# Reading a nanobody's interface with a Burkholderia protein

A phenylalanine on one of the target's strands marks this site, amid other aromatic side chains and loops bearing glutamates. The target is a surface-adhesin protein E-like domain-containing protein from Burkholderia, possibly just one domain of it, and the binder is a 124-residue nanobody.

Target sequence: MAVAASPDVQILVDAGSVTKGSRGVIYVWTKTRYASPQTATGIEYAADMTRFALDCAGARYGITGGQFLNAQGKVLRQFDEPAAELEPIPVVSNIDAVARTVCTVDSGTWRGK

Starting nanobody: QVQLVESGGGSVQAGGSLRLSCAASGSISSLKTMAWFRQAPGKGREGVAVIGGGIKGNDAVKGRFTISQDNAKNTLYLQMNSLKPEDTAMYYCAALRQPNFMNPLSDLGLYAYWGQGTQVTVSS

Co-folded model of the target and the binder:
């Protein structure tokens, strides 16, 4: 499910990856594909996978894991952060776009409403 | 609450070196990503280097600048070598409590905490 696209990036939500945790927190994987190889993080990668914890009612998020991938889909780096603290989602951000999409479809509640 | 205070800026001739520091204080134990940004006169703010998300990166000025943290992770450094007049800018420290994925140096809105900046001026 596409969430945002520009000439440089495409962000996809894996709707099949949505799971529900305690206290209404939703977990979801996203994939970001880049038009050009990225090297800003000390590796050369073409995509990343990011696992979000979303509090839709409170408009908060955390990142609980991630992977950096090459153009062939091979995982080059990964990390896991199961105890990530949630913090407010910045408006007008890629994370806001992900949360708006996921929370509208799966939660029925967004920003306390 | 997090406070970031940059220091180490100044004037230097081309080819010289400077080391910028960013002292973090307040509720800093869960900061996961820290970065340096810069803004030259009349230009937008651009990413210089980032550390976090299990990945250390410093590619904005390709090989001339190195980002690092001390063991306590309450001070961020930017070692700037082989300085050029085009490196003249206000340099800002930024931080957030999450690992930085999804355009770590191009999405300024991700960063919740910013310092006031330190000026670097490189003369020819």
């Amino acid at each position: 499910m596409a969430v945002a696209a520009s000439p440089d990036v495409q962000i996809l939500v894996d709707a099949g990856s949505v799971t529900k945790g305690s206290r209404g927190v939703i977990y979801v994987w996203t994939k970001t594909r880049y038009a050009s190889p990225q090297t800003a993080t000390g590796i050369e990668y073409a995509a990343d996978m990011t696992r979000f914890a979303l509090d839709c009612a409170g408009a908060r998020y955390g990142i609980t894991g991630g992977q950096f991938l090459n153009a062939q889909g091979k995982v080059l780096r990964q990390f896991d952060e199961p105890a990530a603290e949630l913090e407010p989602i910045p408006v007008v951000s890629n994370i806001d776009a992900v949360a708006r999409t996921v929370c509208t479809v799966d939660s029925g509640t967004w920003r306390g409403k | 609450q997090v406070q970031l205070v940059e220091s180490g800026g100044g004037s230097v001739q081309a080819g010289g070196s400077l080391r910028l520091s960013c002292a973090a204080s307040g509720s800093i134990s869960s900061l996961k990503t820290m970065a340096w940004f810069r803004q030259a006169p009349g230009k937008g703010r651009e990413g210089v280097a980032v550390i976090g998300g299990g990945i250390k990166g410093n590619d904005a000025v390709k090989g001339r600048f190195t980002i690092s943290q001390d063991n306590a992770k309450n001070t961020l450094y930017l070692q700037m070598n082989s300085l050029k007049p085009e490196d003249t800018a206000m340099y800002y420290c930024a931080a957030l409590r999450q690992p930085n994925f999804m355009n770590p140096l191009s999405d300024l809105g991700l960063y919740a905490y910013w310092g006031q900046g330190t000026q670097v001026t490189v003369s020819s």

That phenylalanine is target Phe68, initially contacted by binder Ile55 in the CDR2 loop and Phe101 in CDR3. Numbering is sequential along each chain, not by an antibody scheme. All structures and binding effects here come from computer prediction, not laboratory measurement.

Mutations are always in the binder. Each design is compared with its parent, the best design so far, which stays in place unless a replacement is named.

## Design 1

Gly57Tyr in CDR2 is paired with Asp107Tyr in CDR3. Gly57 grazes target Ala40, Thr41 and Gly42, while Asp107 brushes target Ser93 and Asn94. Here's what the pair does: it lowers predicted affinity. No reliable pose emerges, perhaps because a bulky ring fits poorly at one or both positions.

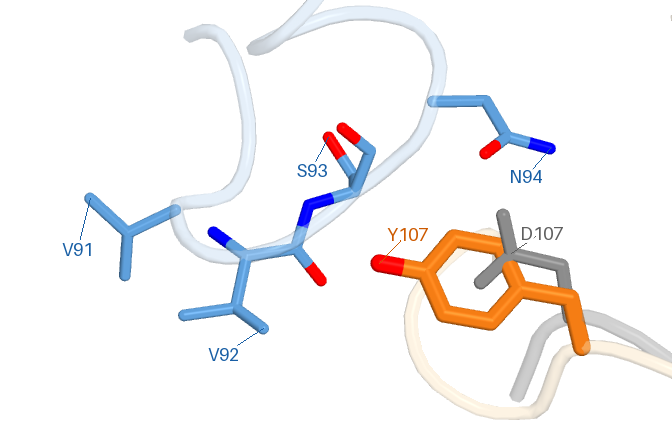
Asp107Tyr overlaid on the parent's pose near target Ser93 and Asn94, with the old side chain gray, the new one orange and target residues blue. In every panel, a dashed line is a polar contact in that particular model; the text follows the consensus of the predictions, so the two can differ.

## Design 2

Asp107Tyr now accompanies Pro99Phe, which replaces a CDR3 proline resting on target Ile63 and Phe79. Upon these mutations, the complex is predicted to form less readily. Its geometry is uncertain. Proline restricts the backbone, so losing it may loosen the loop, though Tyr107 could also be responsible.

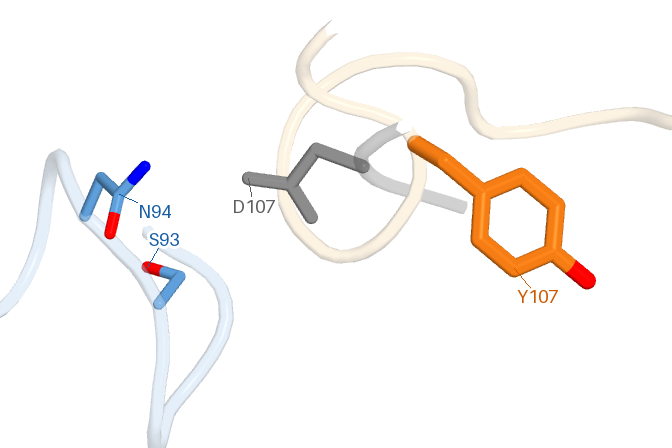
Asp107Tyr beside target Ser93 and Asn94.

## Design 3

Leu96Asn and Pro104Val alter CDR3 residues that only skim target Glu87 and Tyr45, respectively. Predicted binding, given these mutations, drops. The model finds no convincing placement, and such faint original contacts do not explain why.

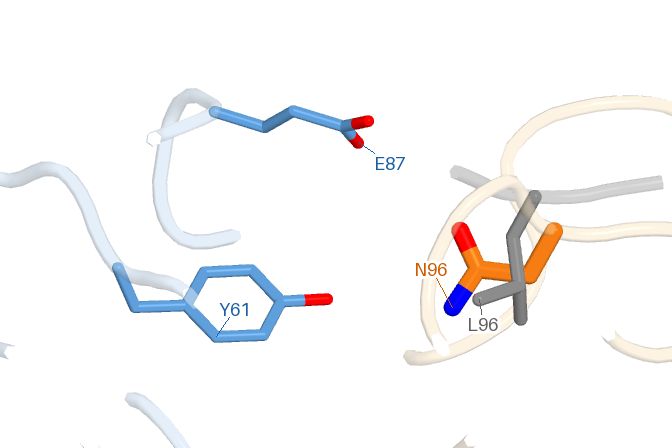
Leu96Asn near target Tyr61 and Glu87.

## Design 4

Gly57Leu, beside the target's Ala40 loop, comes with Phe101Ser. Phe101 lies against target Asp48, Gly66, Gln67, Phe68 and Phe79. The effect is lower predicted affinity, without a trustworthy pose. Small, polar serine probably cannot replace the ring's broad nonpolar contact.

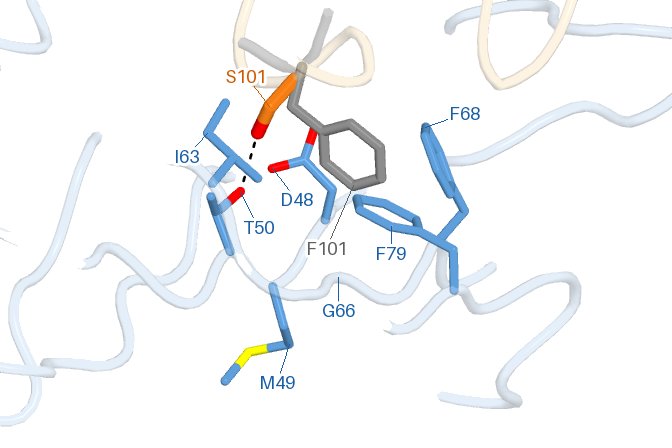
Phe101Ser among target Asp48, Thr50, Phe68 and Phe79.

## Design 5

This design combines Gly53Val, Gly57Tyr, Pro104Lys and Leu110Ile. Leu110 leans on target Ile95, while Gly53, Gly57 and Pro104 graze target Phe79, the Ala40 loop and Tyr45, respectively. The complex is expected to form less readily and has no settled pose. Replacing two glycines and a proline may disturb the loops' shapes.

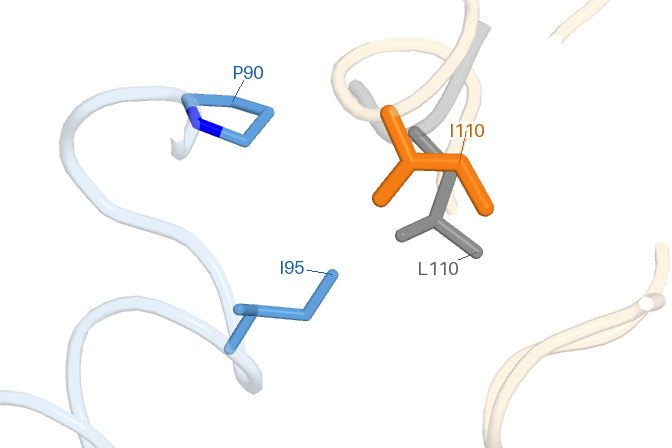
Leu110Ile near target Pro90 and Ile95.

## Design 6

The mutations are Asn58Ser, Arg97Asn, Leu105Asp and Leu110Glu. Asn58 and Leu105 brush target Ala40, Arg97 rests against target Glu87, and Leu110 meets target Ile95. Modelled binding falls, and the binder cannot be placed confidently. Removing a positive charge and adding two negative ones plausibly suits this glutamate-bearing site poorly.

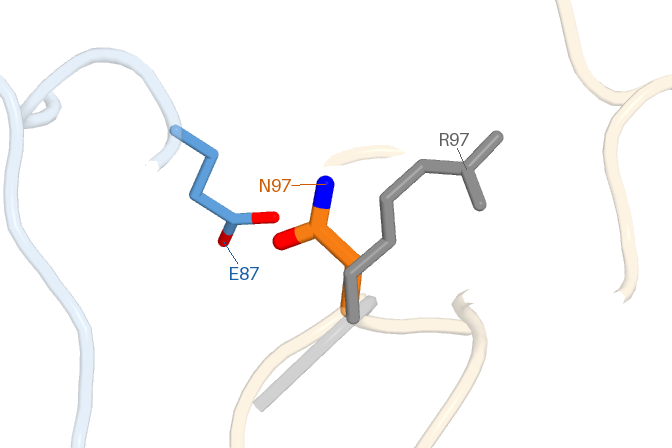
Arg97Asn overlaid on the parent's pose beside target Glu87.

## Design 7

Ser30Tyr changes a CDR1 serine hydrogen-bonded to target Glu85, and Met102Gly a CDR3 methionine nestled against target Ile11 and Phe52. Together they lower predicted affinity, leaving no dependable pose. Glycine has no side chain to cover that hydrophobic patch, although losing the serine's bond may matter too.

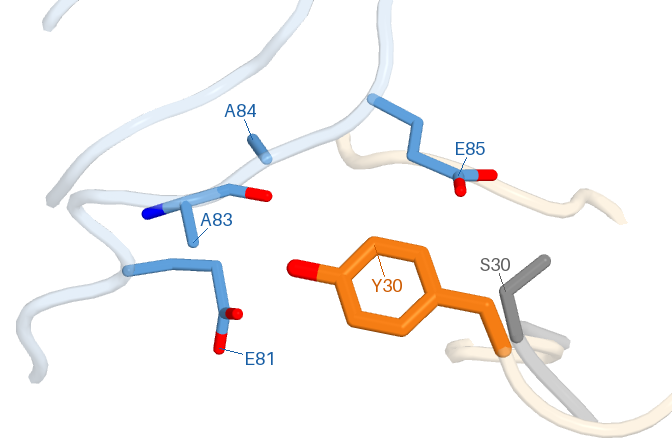
Ser30Tyr overlaid on the parent's pose near target Glu81 and Glu85.

## Design 8

Ile55Leu and Gly57Arg join Gln98His and Phe101Gln. Ile55 contacts target Thr41, Phe68 and Arg77, with Gly57 by the Ala40 loop and Phe101 on target Phe68 and Phe79. Gln98 lies along target Tyr61 and hydrogen-bonds to the backbone of target Ile63 and Glu85.

The complex is predicted to form less readily, with its arrangement unresolved. Histidine may miss glutamine's bonds, and a polar residue at 101 may again suit its aromatic neighbours poorly.

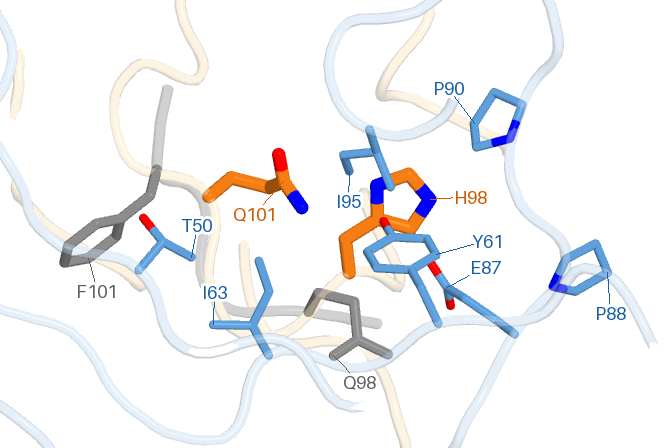
Gln98His and Phe101Gln overlaid on the parent's pose near target Thr50, Tyr61, Ile63 and Glu87.

## Design 9

Ile55Leu is paired with Asp107Glu. Ile55 sits on target Thr41, Phe68 and Arg77, and Asp107 just reaches target Ser93 and Asn94. Predicted binding rises, and this design becomes the parent.

Leu55 keeps those contacts and adds target Ile43. Glu107 hydrogen-bonds to both the side chain and backbone of target Asn94, and binder Pro99 picks up target Glu81. Leucine's different branching and glutamate's extra reach may each help, but their effects cannot be separated.

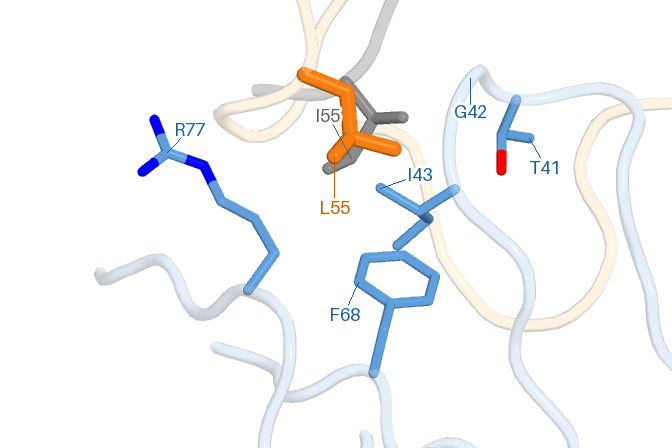
Ile55Leu among target Thr41, Ile43, Phe68 and Arg77.

## Design 10

Val50Arg replaces a CDR2 valine touching target Thr41. Asn103Tyr replaces a CDR3 asparagine that hydrogen-bonds to target Gln38 and, through backbone, Tyr34. Here's what they do: they sharply lower predicted affinity. No credible pose remains, and either larger side chain could be crowding a close fit.

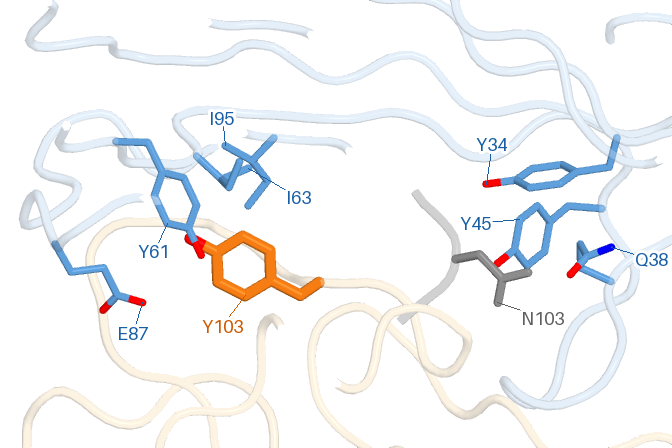
Asn103Tyr overlaid on the parent's pose near target Tyr34, Gln38 and Tyr45.

## Design 11

Ser30Ala, Val50Pro, Gly53Ala and Asp59Glu come together. Val50 rests on target Thr41. Ser30 grazes target Glu85, Gly53 target Phe68 and Phe79, and Asp59 the Ala40 loop. The complex is expected to form far less readily, with no clear pose. Proline lacks a backbone hydrogen-bond donor and might distort the base of CDR2.

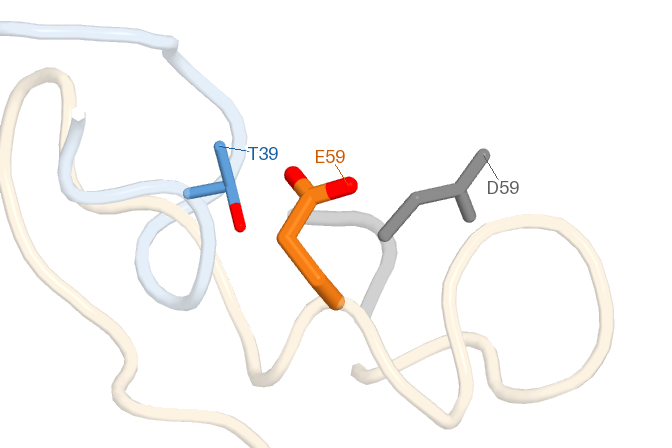
Asp59Glu overlaid on the parent's pose beside target Thr39.

## Design 12

Met34Leu and Phe101Pro accompany two reversions, Leu55Ile and Glu107Asp. Met34 has no lasting target contact, Leu55 spans target Thr41 to Arg77, and Glu107 bonds to target Asn94. In this parent, Phe101 contacts target Thr50, Phe52, Tyr61, Ile63 and Ile95. Predicted binding stays about level, so the parent is kept.

Pro101 lies against target Asp48, Thr50, Phe68 and Phe79, with a backbone hydrogen bond to Tyr45. Ile55 loses target Arg77, Asp107 retains the hydrogen bonds, and Leu34 stays uninvolved. Position 101 apparently need not be aromatic, though gains and losses may be cancelling.

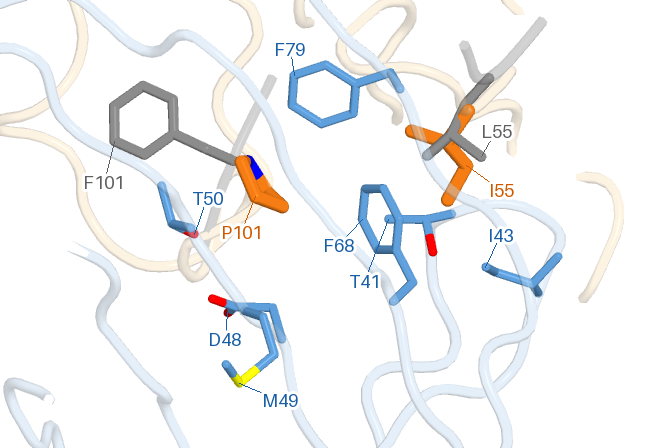
Phe101Pro and Leu55Ile near target Thr41, Thr50, Phe68 and Phe79.

## Design 13

Leu55Glu changes the leucine against target Thr41, Ile43, Phe68 and Arg77, while Leu105Ile changes the one on target Ala40. The pair lowers predicted affinity and yields no reliable pose. Despite the nearby arginine, a carboxylate is probably costly to bury against Ile43 and Phe68.

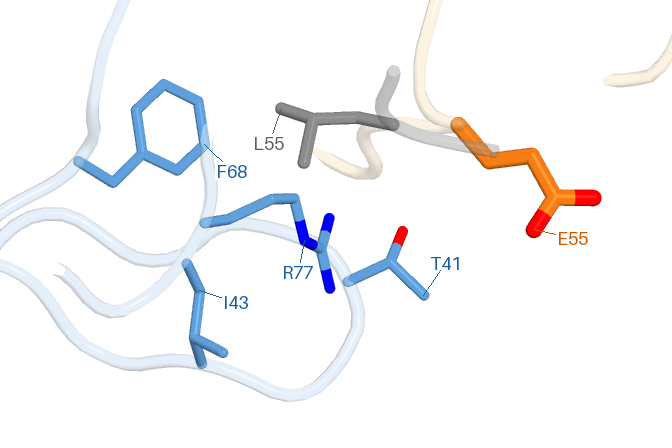
Leu55Glu among target Thr41, Ile43, Phe68 and Arg77.

## Design 14

The mutations are Gly53Leu, Asn58Asp, Leu96Gly and Phe101Ile. Gly53 skims target Phe68 and Phe79, Asn58 skims target Thr41 and Gly42, and Leu96 has no persistent contact. Phe101 occupies the target patch around Phe52 and Ile63. Upon these mutations, the complex is predicted to form much more readily, making this the new parent.

Leu53 presses on target Thr41 and Phe68, and Asp58 forms a salt bridge with target Arg77. Ile101 meets target Asp48, Thr50, Gly66, Phe68 and Phe79, with a backbone hydrogen bond to Tyr45. Gly96 makes no steady contact. Added nonpolar contact and charge pairing are plausible causes, but the credit belongs to the whole set.

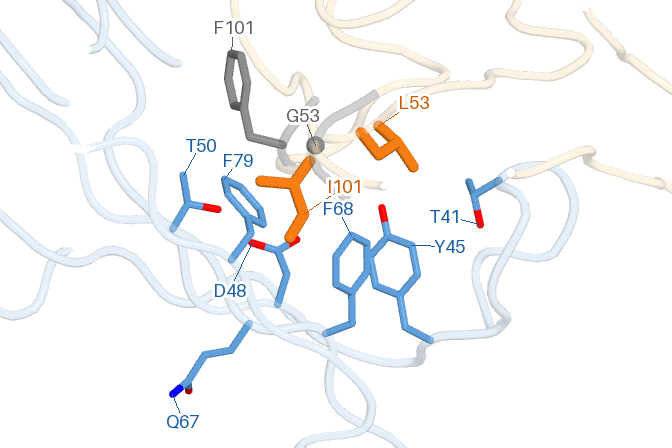
Phe101Ile and Gly53Leu near target Thr41, Tyr45, Thr50, Phe68 and Phe79.

## Design 15

Met102Trp is paired with Gly109Ala in CDR3. Met102 contacts target Ile11, Thr32, Phe52, Asn94 and Ile95, while Gly109 grazes target Pro90. Predicted binding rises, and both mutations pass into the new parent.

Trp102 keeps methionine's contacts, reaches target Val98, and hydrogen-bonds to target Thr32 and, through backbone, Tyr45. Ala109 settles against target Pro90. The pose shifts, moving binder Leu53 onto target Phe79 and Glu81. Tryptophan's broad ring and hydrogen-bond donor seem suited to this mostly hydrophobic patch, though alanine may contribute too.

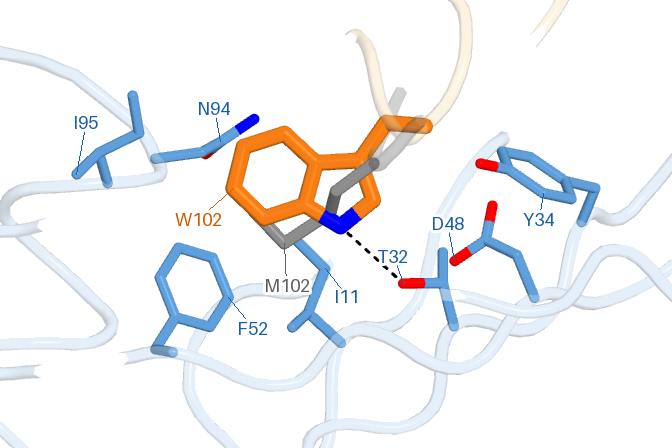
Met102Trp among target Ile11, Thr32, Phe52, Asn94 and Ile95.

## Design 16

Gly57Phe and Asn100Gln alter two light contacts, Gly57 with target Ala40 and Thr41, and Asn100 with target Phe68 and Phe79. The result is much lower predicted affinity. Phe57 finds no steady partner, Gln100 only brushes target Ala40 and Phe68, and binder Leu55 loses target Thr41 and Ile43. Replacing the glycine may reshape CDR2 at its neighbour's expense.

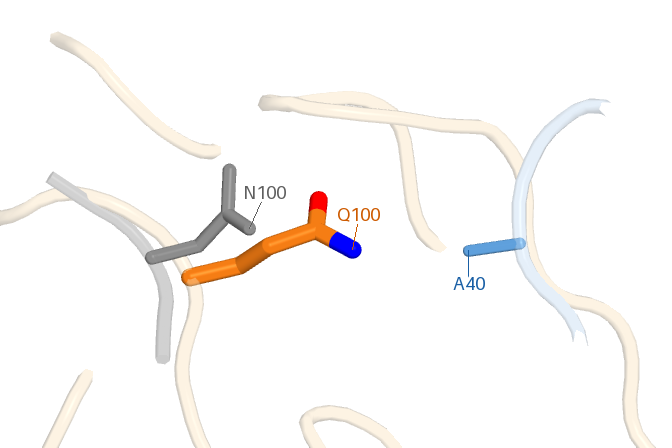
Asn100Gln near target Ala40.

## Design 17

Gly54Tyr changes a CDR2 glycine skimming target Phe68, Arg77 and Phe79. Trp102His changes the ring covering target Ile11, Phe52, Ile95 and Val98. The complex is expected to form less readily.

Tyr54 gains packing on both target Phe68 and Phe79, plus hydrogen bonds to Arg77 and Glu81. His102 bonds to target Thr32 and Asn94 but loses Phe52, Ile95 and Val98. The new polar contacts apparently fail to repay the lost hydrophobic coverage.

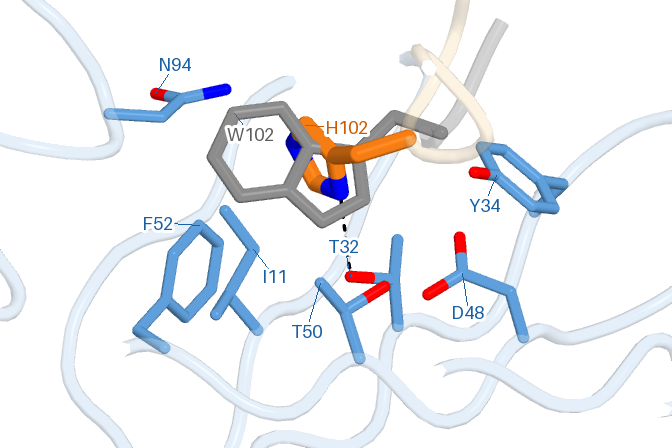
Trp102His among target Ile11, Thr32, Phe52 and Asn94.

## Design 18

Leu53Ala, Leu55Ile, Gly57Tyr and Trp102Met are combined. Leu53 rests on target Phe79 and Glu81, Leu55 on the target's Ile43 and Phe68 patch, Gly57 by target Ala40, and Trp102 on the target's Phe52 patch. Modelled binding drops.

The pose shifts. Ala53 keeps target Phe79 and adds a backbone bond to Arg77, while Ile55 trades its packing for backbone bonds to target Thr41. Tyr57 has no stable contact, and Met102 retains only target Ile11 and Phe52. Reduced packing is a likely cause.

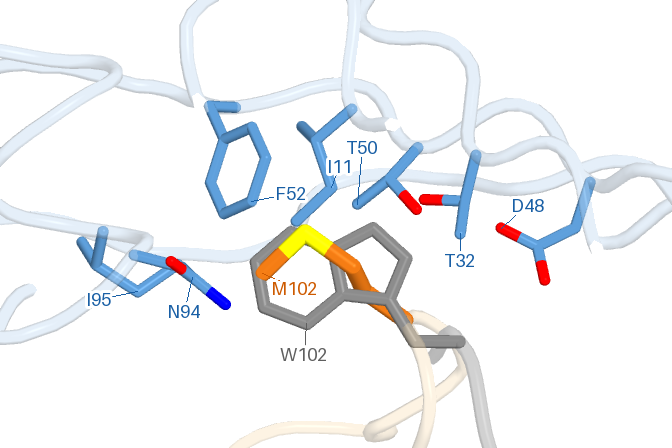
Trp102Met among target Ile11, Thr32, Phe52 and Ile95.

## Design 19

This design carries Ser30Arg, Leu55Phe, Gly57Arg and Leu110Phe. Leu55 contacts target Thr41, Ile43, Tyr45, Phe68 and Arg77. Ser30, Gly57 and Leu110 merely graze target Glu85, Ala40 and Ile95, respectively. Together the mutations greatly lower predicted affinity.

Arg30 lies against target Glu85 and Arg57 hydrogen-bonds to target Gln38, but Phe110 remains peripheral and Phe55 keeps only target Phe68. Binder Asp59 loses its backbone bond to target Ala40. The larger residues probably disrupt CDR2's fit.

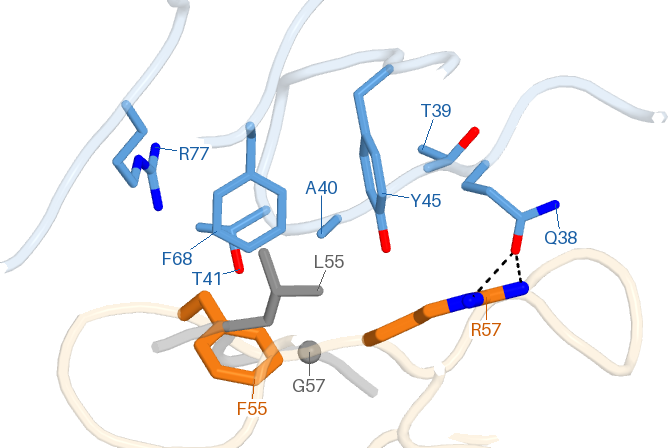
Leu55Phe and Gly57Arg near target Gln38, Ala40, Thr41 and Phe68.

## What this target wants

Design 15 is the best overall, with a confidently modelled interface and far better predicted binding than the start. It carries Gly53Leu, Ile55Leu, Asn58Asp, Leu96Gly, Phe101Ile, Met102Trp, Asp107Glu and Gly109Ala.

Final nanobody: QVQLVESGGGSVQAGGSLRLSCAASGSISSLKTMAWFRQAPGKGREGVAVIGLGLKGDDAVKGRFTISQDNAKNTLYLQMNSLKPEDTAMYYCAAGRQPNIWNPLSELALYAYWGQGTQVTVSS

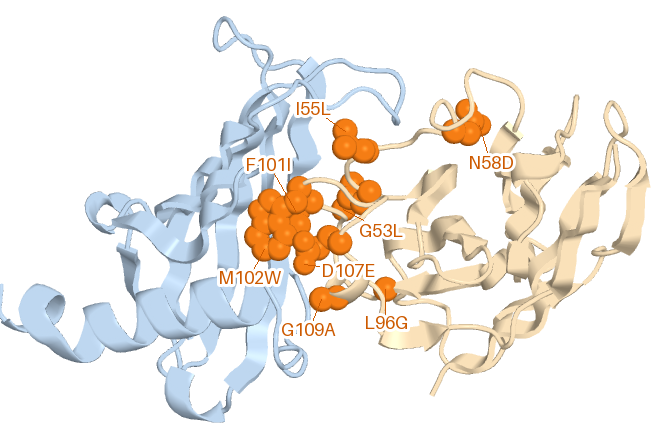
The whole final complex, with the target pale blue, the binder pale orange and side chains that differ from the start as orange spheres.

Because mutations never come singly, each preference is an inference. In CDR3, the predictions favor tryptophan at 102, covering target Ile11, Phe52, Ile95 and Val98 while bonding to Thr32. They favor a nonpolar residue such as isoleucine at 101, against target Thr50, Phe52 and Ile63, with Pro99 on target Phe79 and Ala109 on target Pro90. Polar anchors surround this core: Gln98 bonds to target Ile63, Glu85 and Glu87, Asn103 to target Gln38, and Glu107 to target Asn94.

In CDR2, they favor leucine at 53, on target Phe79 and Glu81, and at 55, against target Ile43, Tyr45 and Phe68. The backbone at binder positions 59 and 60 pairs with target Ala40. Asp58 is retained, although its salt bridge is not among the final contacts.

The predictions disfavor designs that put small or polar residues at 102, polar ones at 101, glutamate or phenylalanine at 55, or tyrosine at 107. Every design replacing Val50 or Gly57 also fares worse, so both are best left in place.